# Lab notes on an antibody Fv against a bacterial CoA-binding domain

## The surface under the binder

The binder covers a patch of helix and loop on the target, a CoA-binding domain-containing protein from Bacteria. The patch mixes basic side chains, a few acids, exposed loop backbone and a small nonpolar area. The binder is an antibody Fv, a heavy-chain and a light-chain variable domain. Every structure and every binding effect described here was computed, and none was measured.

Target sequence: MDLIGHLDTPGLRIALVGATDDPGKFGAAIYRDLKRKGYRVYPVNPRRATVDGDPTYAKLGDLPEKPDWVNLVVPPTIGLAVLRECLALGLQRVWLQPGAEDAAILGFLDAHGFAYVARRCIMVESRAQ

Starting binder, heavy-chain then light-chain: VH: QVQLQHSGGGLEQPGGSLRISCAASGFTFEYDQFSWVRQAPGKGLQWVSTITDDEGRTHYADSVRGRFTVSRDTSKNMVYLQMNSLRVEDTALYYCVKGEYAFDFWGQGTLVTVSS VL: DIQMTQSPATLSVSPGETVTLSCRASQSIAGIVAWYRHKAGQAPMILVSGASDLASGAPARFSGSGYGTEFTLTITSLQSEDFAVYYCLQGLTAPATFGQGTKVEVK

Predicted complex (target, then binder):
């Protein structure tokens, strides 16, 4: 599945792992940008109760519905643990923000047949729905 | 309260070396990205170097690559900039800053002067 | 490298006026822009992140807007502390780049 080609899907559900309110971090900018564009975004961050006033989820298993894909904006060491959770939950569509990937991440995705995007910023690729 | 406290700085000759440092307090140090930003006399702000929250990744402006090394010590909550092979054009007020794409906290700056 | 171009270079105005400062990116940076006020003798202060999100502690008279390549910072009812140099910053891709600055000075 080509995730970039599906960005225009109405009501696309995105789990953003690394969403935050720290104004200097990409996870804050991405979360607000995707919300403003009309995507249904679920903030995932085990260290926060809220992001942009919305309740957070500690892990992907806590989400109220299955996302269409998972966006990672975390370091690769954290990202690998998240990908193991994705595999266990059958969530095999992943968007890696620039800097979220390394050889271990990409090797895991390839070995388990994930559909993924890497080294591309979702804010640049997406448009208002 | 987040604070970034500078130390080091001073006068050096061209070709010399100097280390400047920044003590971070009031937040969880190991999860934050830090950068150095400088301002030469009469000039605007220029990004110099970044060290990410995993310490394994560093980035440098072309003008300092190969001469400057950014590092951090998580046990001491310190960020360092080792400046080797100094040039007159490195003369600037150096700021330690926190943030990935936006620098939301700034230290007071430390002056580095390079002259013969 | 992404170039950030600020205009005007200098703006001479009186206290109480409303001004708009501009910043243009050489390529799309989505909304990944921050604005700073830099008063002589002080560290720069963040005013806006994410193009339009007012920073904690920044006065409400500041507002930002823009997306893609064109960005503005508006200051309503200029105060004495607003006579300073203003910088925009893009941080979407390395190297992070500042605009050259806009100096706001007393007419």
């Amino acid at each position: 599945m080509d995730l970039i080609g599906h960005l225009d899907t109405p009501g696309l559900r995105i789990a953003l792992v690394g969403a935050t309110d720290d104004p200097g971090k990409f996870g804050a900018a991405i979360y607000r940008d995707l919300k403003r564009k009309g995507y249904r975004v679920y903030p995932v961050n085990p260290r926060r109760a809220t992001v942009d006033g919305d309740p957070t989820y500690a892990k992907l298993g806590d989400l109220p519905e299955k996302p269409d894909w998972v966006n990672l904006v975390v370091p690769p060491t954290i990202g690998l643990a998240v990908l193991r959770e994705c595999l266990a939950l059958g969530l095999q569509r992943v968007w890696l923000q620039p800097g979220a990937e390394d050889a271990a991440i990409l090797g895991f995705l390839d070995a388990h047949g994930f559909a993924y995007v890497a080294r591309r910023c979702i804010m640049v690729e997406s448009r208002a729905q | 309260q987040v604070q970034l406290q500078h130390s080091g700085g001073g006068l050096e000759q061209p070709g010399g070396s100097l280390r400047i440092s920044c003590a971070a307090s009031g937040f969880t140090f190991e999860y934050d990205q830090f950068s150095w930003v400088r301002q030469a006399p009469g000039k605007g702000l220029q990004w110099v170097s970044t060290i990410t929250d995993d310490e394994g990744r560093t980035h440098y402006a072309d003008s300092v690559r190969g001469r400057f090394t950014v590092s951090r010590d998580t046990s001491k909550n310190m960020v360092y900039l080792q400046m080797n092979s100094l040039r007159v054009e490195d003369t600037a007020l150096y700021y330690c800053v926190k943030g990935e794409y936006a620098f939301d906290f700034w230290g007071q700056g430390t002056l580095v002067t390079v002259s013969s | 490298d992404i170039q950030m171009t600020q205009s005007p270079a200098t703006l001479s105005v009186s206290p109480g006026e409303t001004v708009t400062l501009s910043c243009r990116a050489s390529q799309s940076i989505a909304g990944i822009v921050a604005w700073y006020r830099h008063k002589a003798g002080q560290a720069p202060m963040i005013l806006v992140s994410g193009a339009s999100d007012l920073a904690s502690g920044a006065p409400a008279r500041f507002s930002g807007s823009g997306y893609g390549t064109e960005f503005t910072l508006t200051i309503t009812s200029l105060q004495s502390e607003d006579f300073a140099v203003y910088y925009c910053l893009q941080g979407l891709t390395a190297p992070a780049t500042f605009g050259q600055g806009t100096k706001v000075e007393v007419k």

Residues are numbered sequentially along each chain, not by an antibody scheme. In the starting model, the heavy-chain lay over the target loop Asp22 to Lys25 and reached Phe26, Arg47 and Gly99. The light-chain lay over the target's Arg32, Asp33, Arg36 and Lys37, and over Cys121, Met123 and Val124. This starting binder was the first template.

## Around target Pro23 and the Cys121 to Val124 strip

When heavy-chain Asp104→Glu and light-chain Ser49→Asn were introduced into the template, predicted binding declined. Heavy-chain Asp104, in CDR-H3, had rested against target Pro23 with its negative charge near Asp22. Glu104 kept the Pro23 contact, and Asn49 only grazed Pro23 and Gly24. Farther off, heavy-chain Tyr31 moved from Arg47 to Pro75 and Ile78. These contacts do not clearly explain the decline. The template stayed.

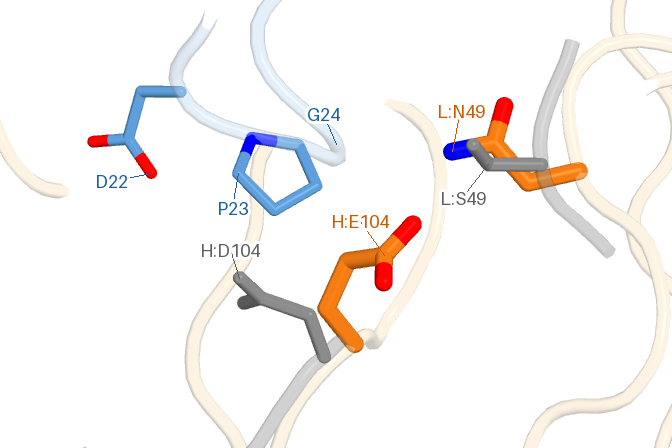
Heavy-chain Asp104→Glu and light-chain Ser49→Asn, with the old side chains in gray, the new ones in orange and target residues Asp22, Pro23 and Gly24 in blue. Each close-up shows one of several predicted models, with close polar atoms joined by dashes; the text goes by what most predictions agree on, which may be fewer bonds.

Introducing heavy-chain Thr28→Tyr and light-chain Leu92→Asn into the binder sharply decreased its predicted affinity for the target. Leu92, in CDR-L3, had sat against target Cys121 and Val124, while Thr28 had no steady partner. The model did not settle on a reliable pose, so no new contacts can be read. A polar amide probably suits that nonpolar spot poorly, but the swaps were not separated. The template was kept.

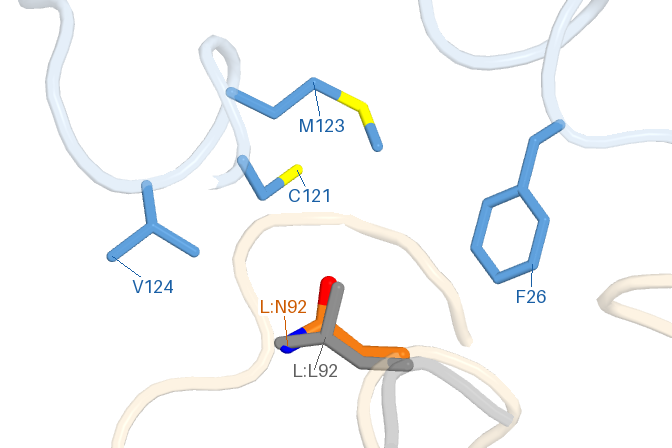
Light-chain Leu92→Asn, laid onto the earlier design's pose, near target Phe26, Cys121, Met123 and Val124.

Outcome of light-chain Ser49→Arg with light-chain Ser52→Tyr: predicted to destabilize the complex with the target. Both serines had made only slight contact. Arg49 now lay along target Pro23, and Tyr52 gained a hydrogen bond to Arg36 and rested on it. Elsewhere, heavy-chain Tyr31 left Arg47, and heavy-chain Tyr101 lost its side-chain hydrogen bond to the backbone of Pro23. Those losses may have outweighed the local gains. The template was unchanged.

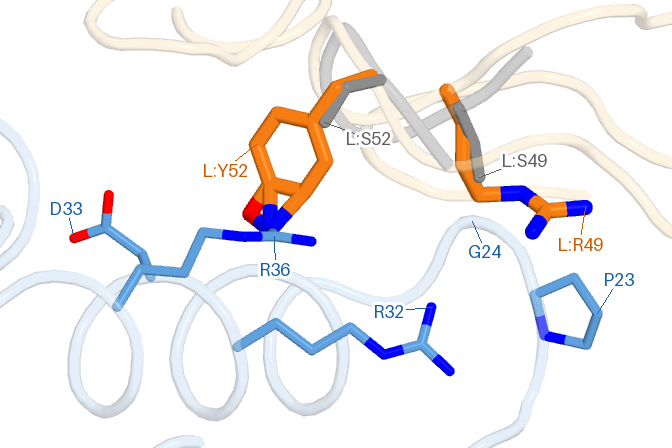
Light-chain Ser49→Arg and Ser52→Tyr near target Pro23, Gly24, Arg32, Asp33 and Arg36.

The affinity of the variant with light-chain Ser52→Asn and light-chain Leu92→Asp was estimated to be far lower than that of the template. Position 52 had only brushed target Arg36, whereas Leu92 had filled the contact with Cys121 and Val124. Again no dependable pose emerged. A charged side chain is likely a poor replacement for leucine there, though Asn52 came along with it. The template remained in place.

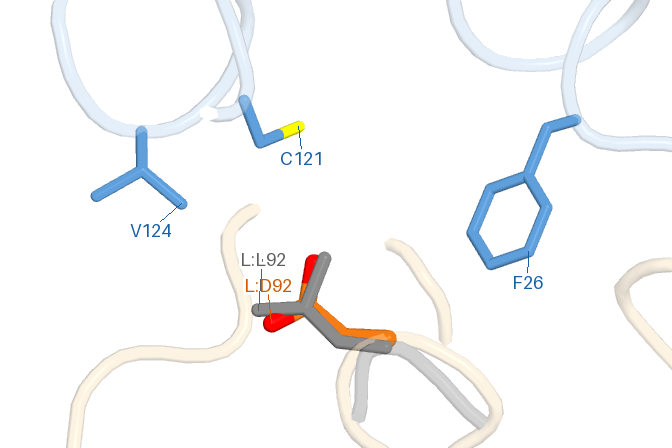
Light-chain Leu92→Asp, laid onto the earlier design's pose, near target Phe26, Cys121 and Val124.

## The first loops of both chains

My guess, from the modelling, was that heavy-chain Tyr31→Asp together with light-chain Gly31→Pro strengthened binding. In CDR-H1, Tyr31 had rested on target Arg47 and used its backbone to hydrogen-bond Lys25. Asp31 kept the backbone bond and formed a salt bridge with Arg47. In CDR-L1, Gly31 had touched nothing steadily, while Pro31 lay against Met123. Opposite charges at Arg47 may have helped, but the two swaps share the credit. This design became the template.

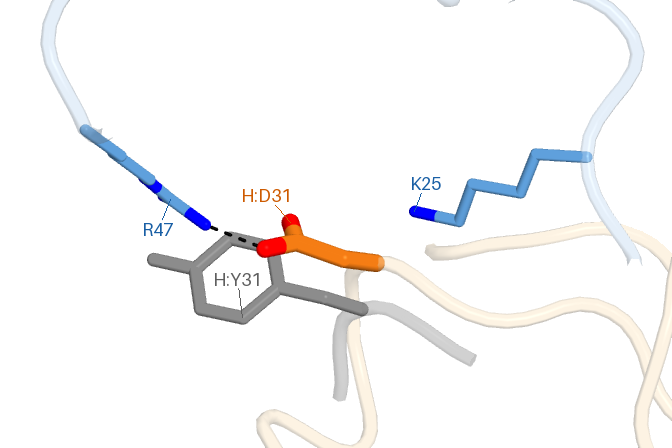
Heavy-chain Tyr31→Asp near target Lys25 and Arg47.

Predicted affinity after heavy-chain Asp32→Tyr, Asp53→Glu and Glu100→Asp, with light-chain Ala94→Phe, stood above that of the template. Asp32 had placed its negative charge near target Asp22; Tyr32 hydrogen-bonded Asp22 and lay against it and Lys25. Glu53, in CDR-H2, formed a salt bridge with Lys25 and touched Pro75. Asp100 kept the backbone pairing with Gly24 and the side-chain bond to the backbone of Phe26. Phe94 reached nothing steadily. There were costs too: heavy-chain Lys98 lost its salt bridge with Asp22, and Tyr101 lost hydrogen bonds at Pro23 and Gly24. Removing a like-charge clash is one plausible reason for the gain, though four swaps arrived together. This design was the new template.

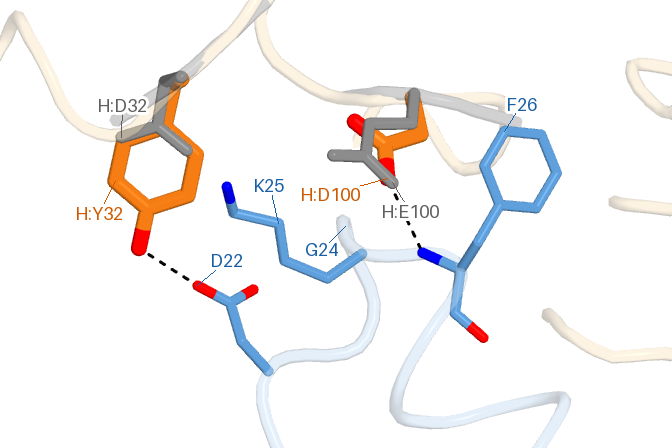
Heavy-chain Glu100→Asp and Asp32→Tyr near target Asp22, Gly24, Lys25 and Phe26.

When heavy-chain Asp31→Phe and light-chain Pro31→Gly were introduced into the template, predicted binding declined steeply. Phe31 kept the backbone hydrogen bond to target Lys25 and lay against Arg47, but it could not form the salt bridge that Asp31 had made. Gly31 gave up the contact with Met123. Losing the charge pair probably hurt, although the share owed to each chain is unknown. The template stood.

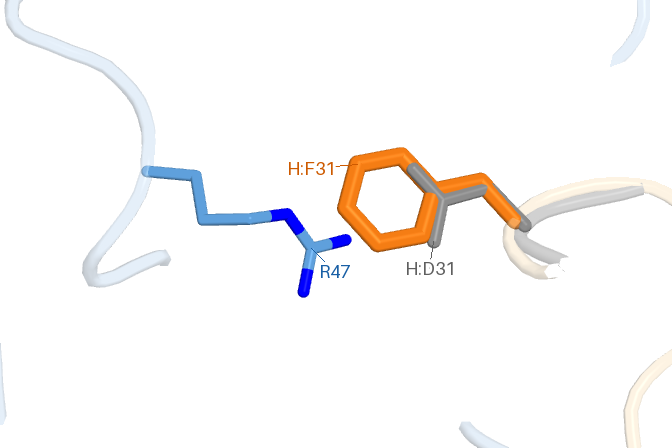
Heavy-chain Asp31→Phe near target Arg47.

## CDR-H3 against the Asp22 to Phe26 loop

Introducing heavy-chain Thr28→Arg, Arg57→Met, Asp100→Thr and Asp104→Trp into the binder greatly decreased its predicted affinity for the target. Arg28 brought a positive charge close to target Arg47. Met57 lost the side-chain hydrogen bonds that Arg57 had made to the backbone of Gly99 and Glu101. Thr100 kept the backbone pairing with Gly24 but gave up its contacts with Lys25 and its bond to the backbone of Phe26. Trp104 rested on Pro23. The lost polar contacts may explain the drop, but no single swap can be blamed. The template was retained.

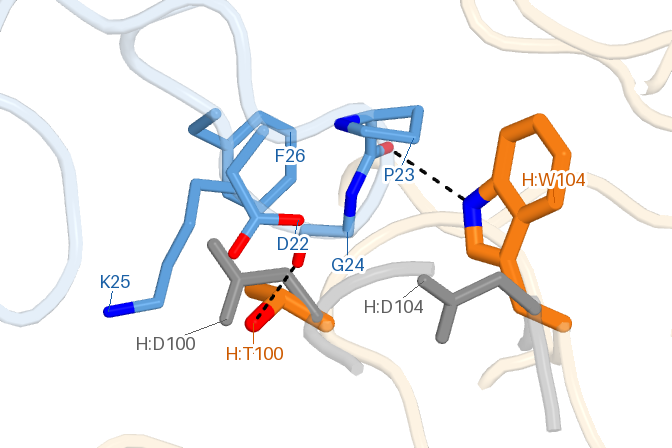
Heavy-chain Asp100→Thr and Asp104→Trp near target Asp22, Pro23, Gly24, Lys25 and Phe26.

Outcome of heavy-chain Asp100→Thr and Asp104→Arg with light-chain Ile32→Val and Asp53→His: predicted to destabilize the complex badly. Light-chain Asp53 had bridged target Arg32 and Arg36, and His53 merely grazed Arg32. Thr100 again lost the Lys25 contact and the Phe26 backbone bond. Arg104 lay against Pro23, and Val32 kept Met123 but not Phe26. Giving up an acid between two arginines is a likely cost, mixed here with three other changes. The template did not move.

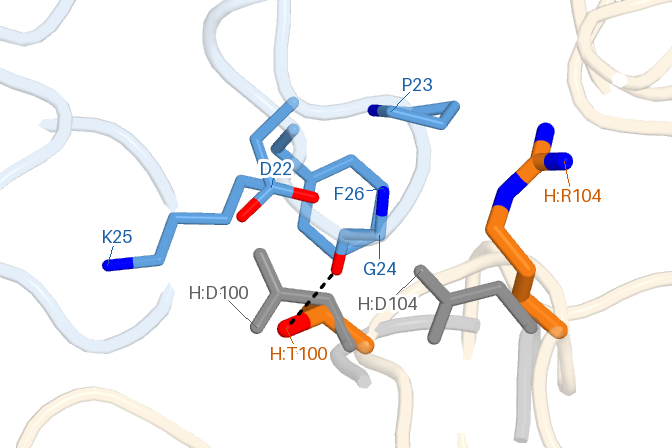
Heavy-chain Asp100→Thr and Asp104→Arg near target Asp22, Pro23, Gly24, Lys25 and Phe26.

The affinity of the variant with heavy-chain Asp100→Glu and light-chain Ile32→Ala was estimated to be higher than that of the template. Glu100 kept the backbone pairing with target Gly24, the side-chain bond to the backbone of Phe26, and contact with Lys25 and Phe26. Neighboring Tyr101 regained its hydrogen bonds at Pro23 and Gly24. Ala32 gave up most of Ile32's contact with Phe26 and Met123, and heavy-chain Glu53 lost its salt bridge with Lys25. The recovered Tyr101 bonds may account for the gain, but the pair was not split. This design became the template.

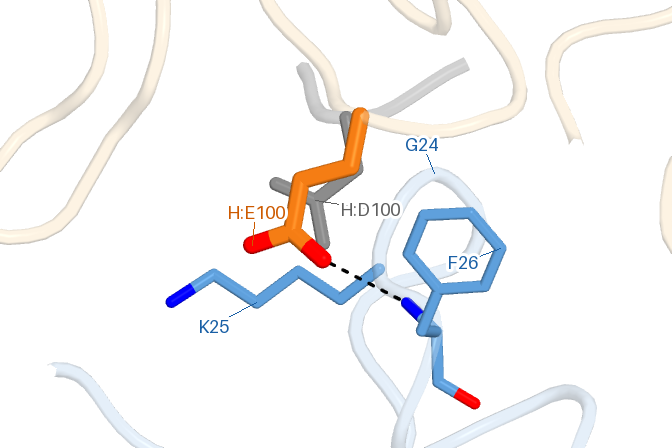
Heavy-chain Asp100→Glu near target Gly24, Lys25 and Phe26.

My guess, again from the modelling, was that heavy-chain Phe29→Ser, Tyr32→Ile and Tyr101→Gly, with light-chain Pro31→Gly, weakened binding severely. Tyr101 had hydrogen-bonded at target Pro23 and Gly24 and covered Gly24, Lys25, Phe26 and Ala29; Gly101 scarcely met them. Ile32 lost Asp22 and Lys25, and light-chain Gly31 lost Asp33 and Met123. New salt bridges from heavy-chain Lys98 to Asp22 and Glu100 to Lys25 did not compensate. The loss of two aromatic, hydrogen-bonding side chains is the likeliest reason. The template held.

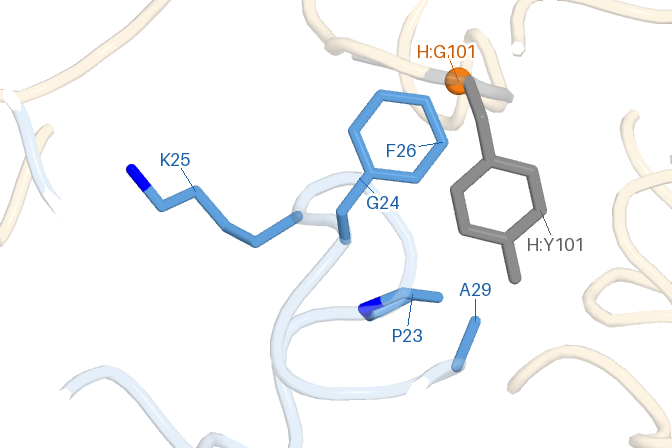
Heavy-chain Tyr101→Gly near target Pro23, Gly24, Lys25, Phe26 and Ala29.

## CDR-H2 and the base of CDR-H3

Predicted affinity after heavy-chain Asp54→Met and Gly99→Tyr stood far below that of the template. Met54 gained contact with target Pro75 and Ile78, where Asp54 had none. Tyr99 made no steady contact, and neighboring Tyr101 lost its bond to the backbone of Pro23. The bulk added at position 99 may have disturbed the loop, though the pair leaves this open. The template was kept.

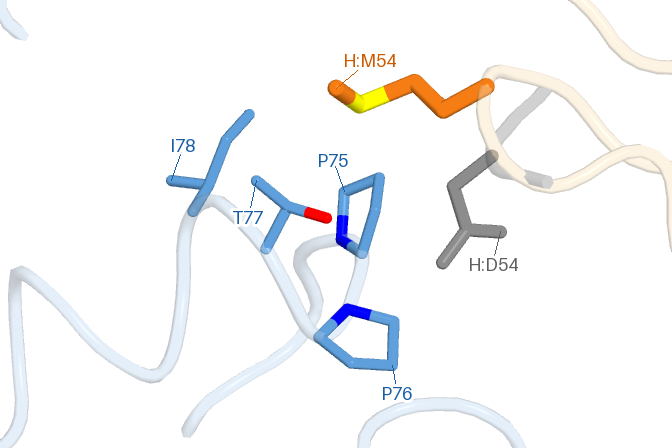
Heavy-chain Asp54→Met near target Pro75, Pro76, Thr77 and Ile78.

When heavy-chain Gly99→Tyr and light-chain Ser49→Ile were introduced into the template, predicted binding fell markedly. Ile49 gained contact with target Pro23, but Tyr99 again found no steady partner. Heavy-chain Glu100 lost its backbone pairing with Gly24, and Asp104 came off Pro23. A large side chain in place of glycine is a plausible cause, not an isolated one. The template stayed as it was.

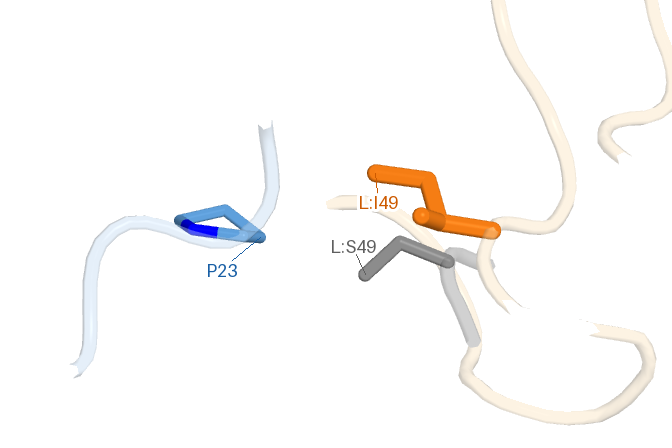
Light-chain Ser49→Ile near target Pro23.

Introducing heavy-chain Arg57→Ala and Tyr101→Glu into the binder decreased its predicted affinity for the target. Ala57 could not replace the side-chain hydrogen bond from Arg57 to the backbone of the target's own Glu101. The binder's new Glu101 kept only Phe26 from Tyr101's broad set of contacts. Heavy-chain Glu53 and Glu100 both gained salt bridges with Lys25, yet these did not make up the difference. Lost hydrogen bonds and aromatic surface probably mattered more. The template was unchanged.

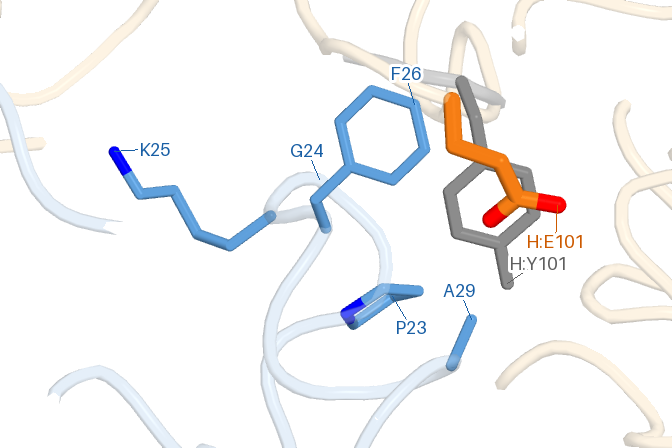
Heavy-chain Tyr101→Glu near target Pro23, Gly24, Lys25, Phe26 and Ala29.

## The far end of CDR-H3 and its light-chain neighbors

Outcome of heavy-chain Ala102→Met and Asp104→Thr with light-chain Ser49→Met and Gly50→Asn: predicted to destabilize the complex. Met102 and Thr104 each made only faint contact with target Gly24, so Asp104's hold on Pro23 was gone. Met49 lay against Pro23 instead. Heavy-chain Glu100 lost its backbone pairing with Gly24, and Tyr101 its bond to the backbone of Pro23. Added bulk near this loop may have shifted it. The template remained.

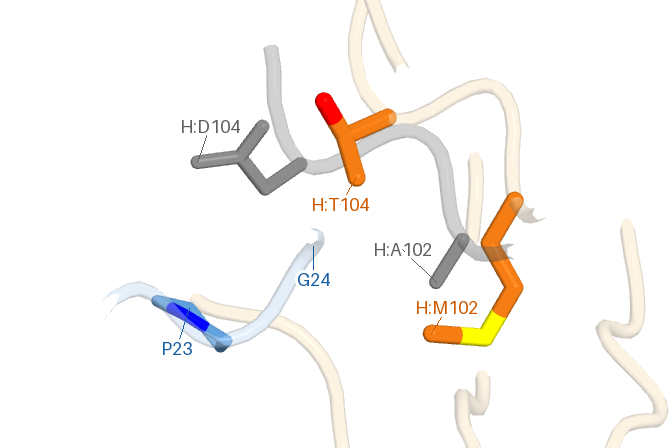
Heavy-chain Ala102→Met and Asp104→Thr near target Pro23 and Gly24.

The affinity of the variant with heavy-chain Asp54→Tyr, Arg57→Lys, Tyr101→Gln and Ala102→Tyr was estimated to be far lower than that of the template. Tyr54 reached target Pro75 and Ile78, and Tyr102 reached Ala29. Lys57 kept its positive charge but not Arg57's hydrogen bond, and Gln101 retained only Phe26. The new contacts apparently could not replace what Tyr101 and Arg57 had supplied. The template was retained.

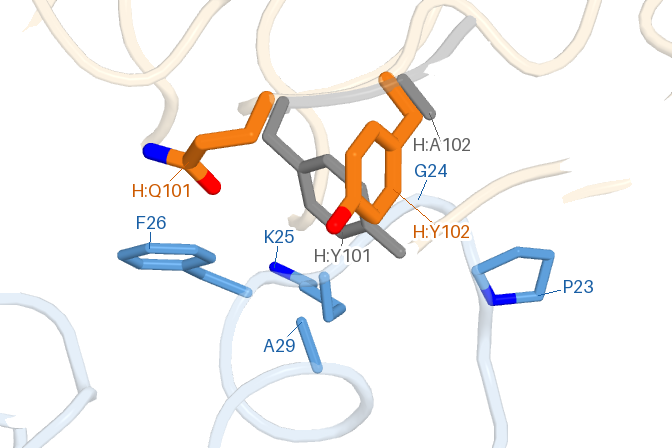
Heavy-chain Tyr101→Gln and Ala102→Tyr near target Pro23, Gly24, Lys25, Phe26 and Ala29.

My guess, on the computed evidence, was that heavy-chain Glu100→Leu with Ala102→Ser weakened binding heavily. Leu100 lost the backbone pairing with target Gly24, the side-chain bond to the backbone of Phe26 and the contact with Lys25. Ser102 gained a bond to the backbone of Pro23, but Tyr101 lost its own bonds there and at Gly24. Leucine cannot supply the acid's polar contacts, which is the likely reason. The template stood.

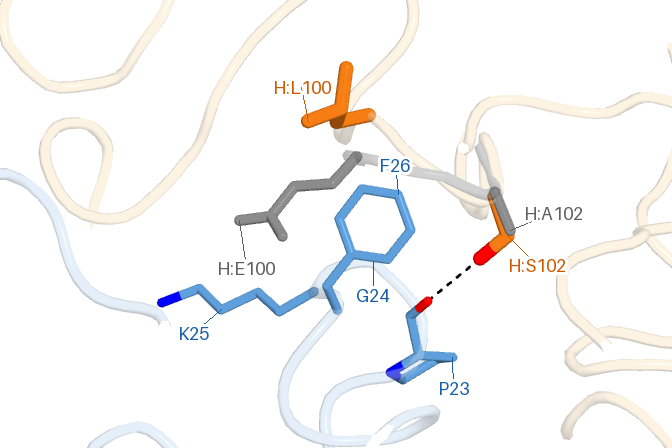
Heavy-chain Glu100→Leu and Ala102→Ser near target Pro23, Gly24, Lys25 and Phe26.

The best design overall was therefore the one that introduced heavy-chain Asp100→Glu and light-chain Ile32→Ala. Its predicted binding was far better than the starting binder's. It differs from the start at heavy-chain Asp31, Tyr32 and Glu53, and at light-chain Pro31, Ala32 and Phe94.

Best design, heavy-chain then light-chain: VH: QVQLQHSGGGLEQPGGSLRISCAASGFTFEDYQFSWVRQAPGKGLQWVSTITEDEGRTHYADSVRGRFTVSRDTSKNMVYLQMNSLRVEDTALYYCVKGEYAFDFWGQGTLVTVSS VL: DIQMTQSPATLSVSPGETVTLSCRASQSIAPAVAWYRHKAGQAPMILVSGASDLASGAPARFSGSGYGTEFTLTITSLQSEDFAVYYCLQGLTFPATFGQGTKVEVK

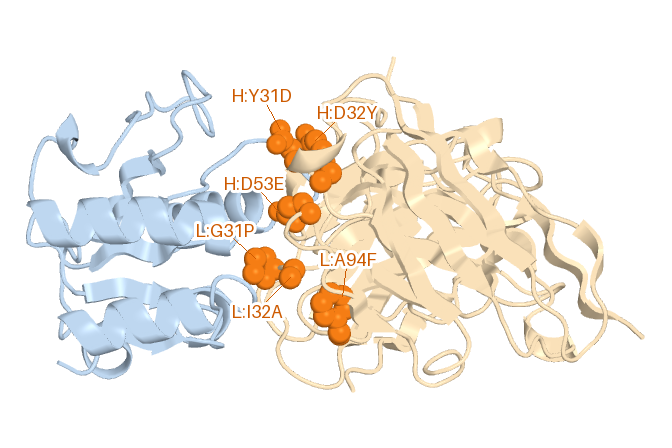
The whole final complex, with the target in pale blue, the binder in pale orange and the side chains that differ from the start as orange spheres.

## What this target wants from a binder

The predictions favor a CDR-H3 that holds the Asp22 to Phe26 loop. Heavy-chain Tyr101 looks central: glycine, glutamate and glutamine there all came with declines. Position 100 favors an acid, since threonine and leucine appeared only in much weaker designs. Glutamate and aspartate each arrived in an improving set, so the choice between them is less certain. Gly99 and Ala102 seem best left small, and Asp104 best left alone, although its contacts do not say why.

In CDR-H1, the predictions favor an acid at position 31 facing Arg47 and a tyrosine at 32 facing Asp22, rather than another negative charge there. In CDR-H2, Arg57 is favored for its hydrogen bond to loop backbone; methionine, alanine and lysine all lost it.

On the light-chain, the predictions favor Leu92 against the nonpolar strip, Asp53 between Arg32 and Arg36, and Pro31 beside Met123. Ala32 was accepted despite touching less. New contacts alone were a poor guide: larger side chains at light-chain 49 and heavy-chain 54 gained them in designs that still declined. Nearly all these swaps were tried in company, so each lesson is a leaning, not a proof.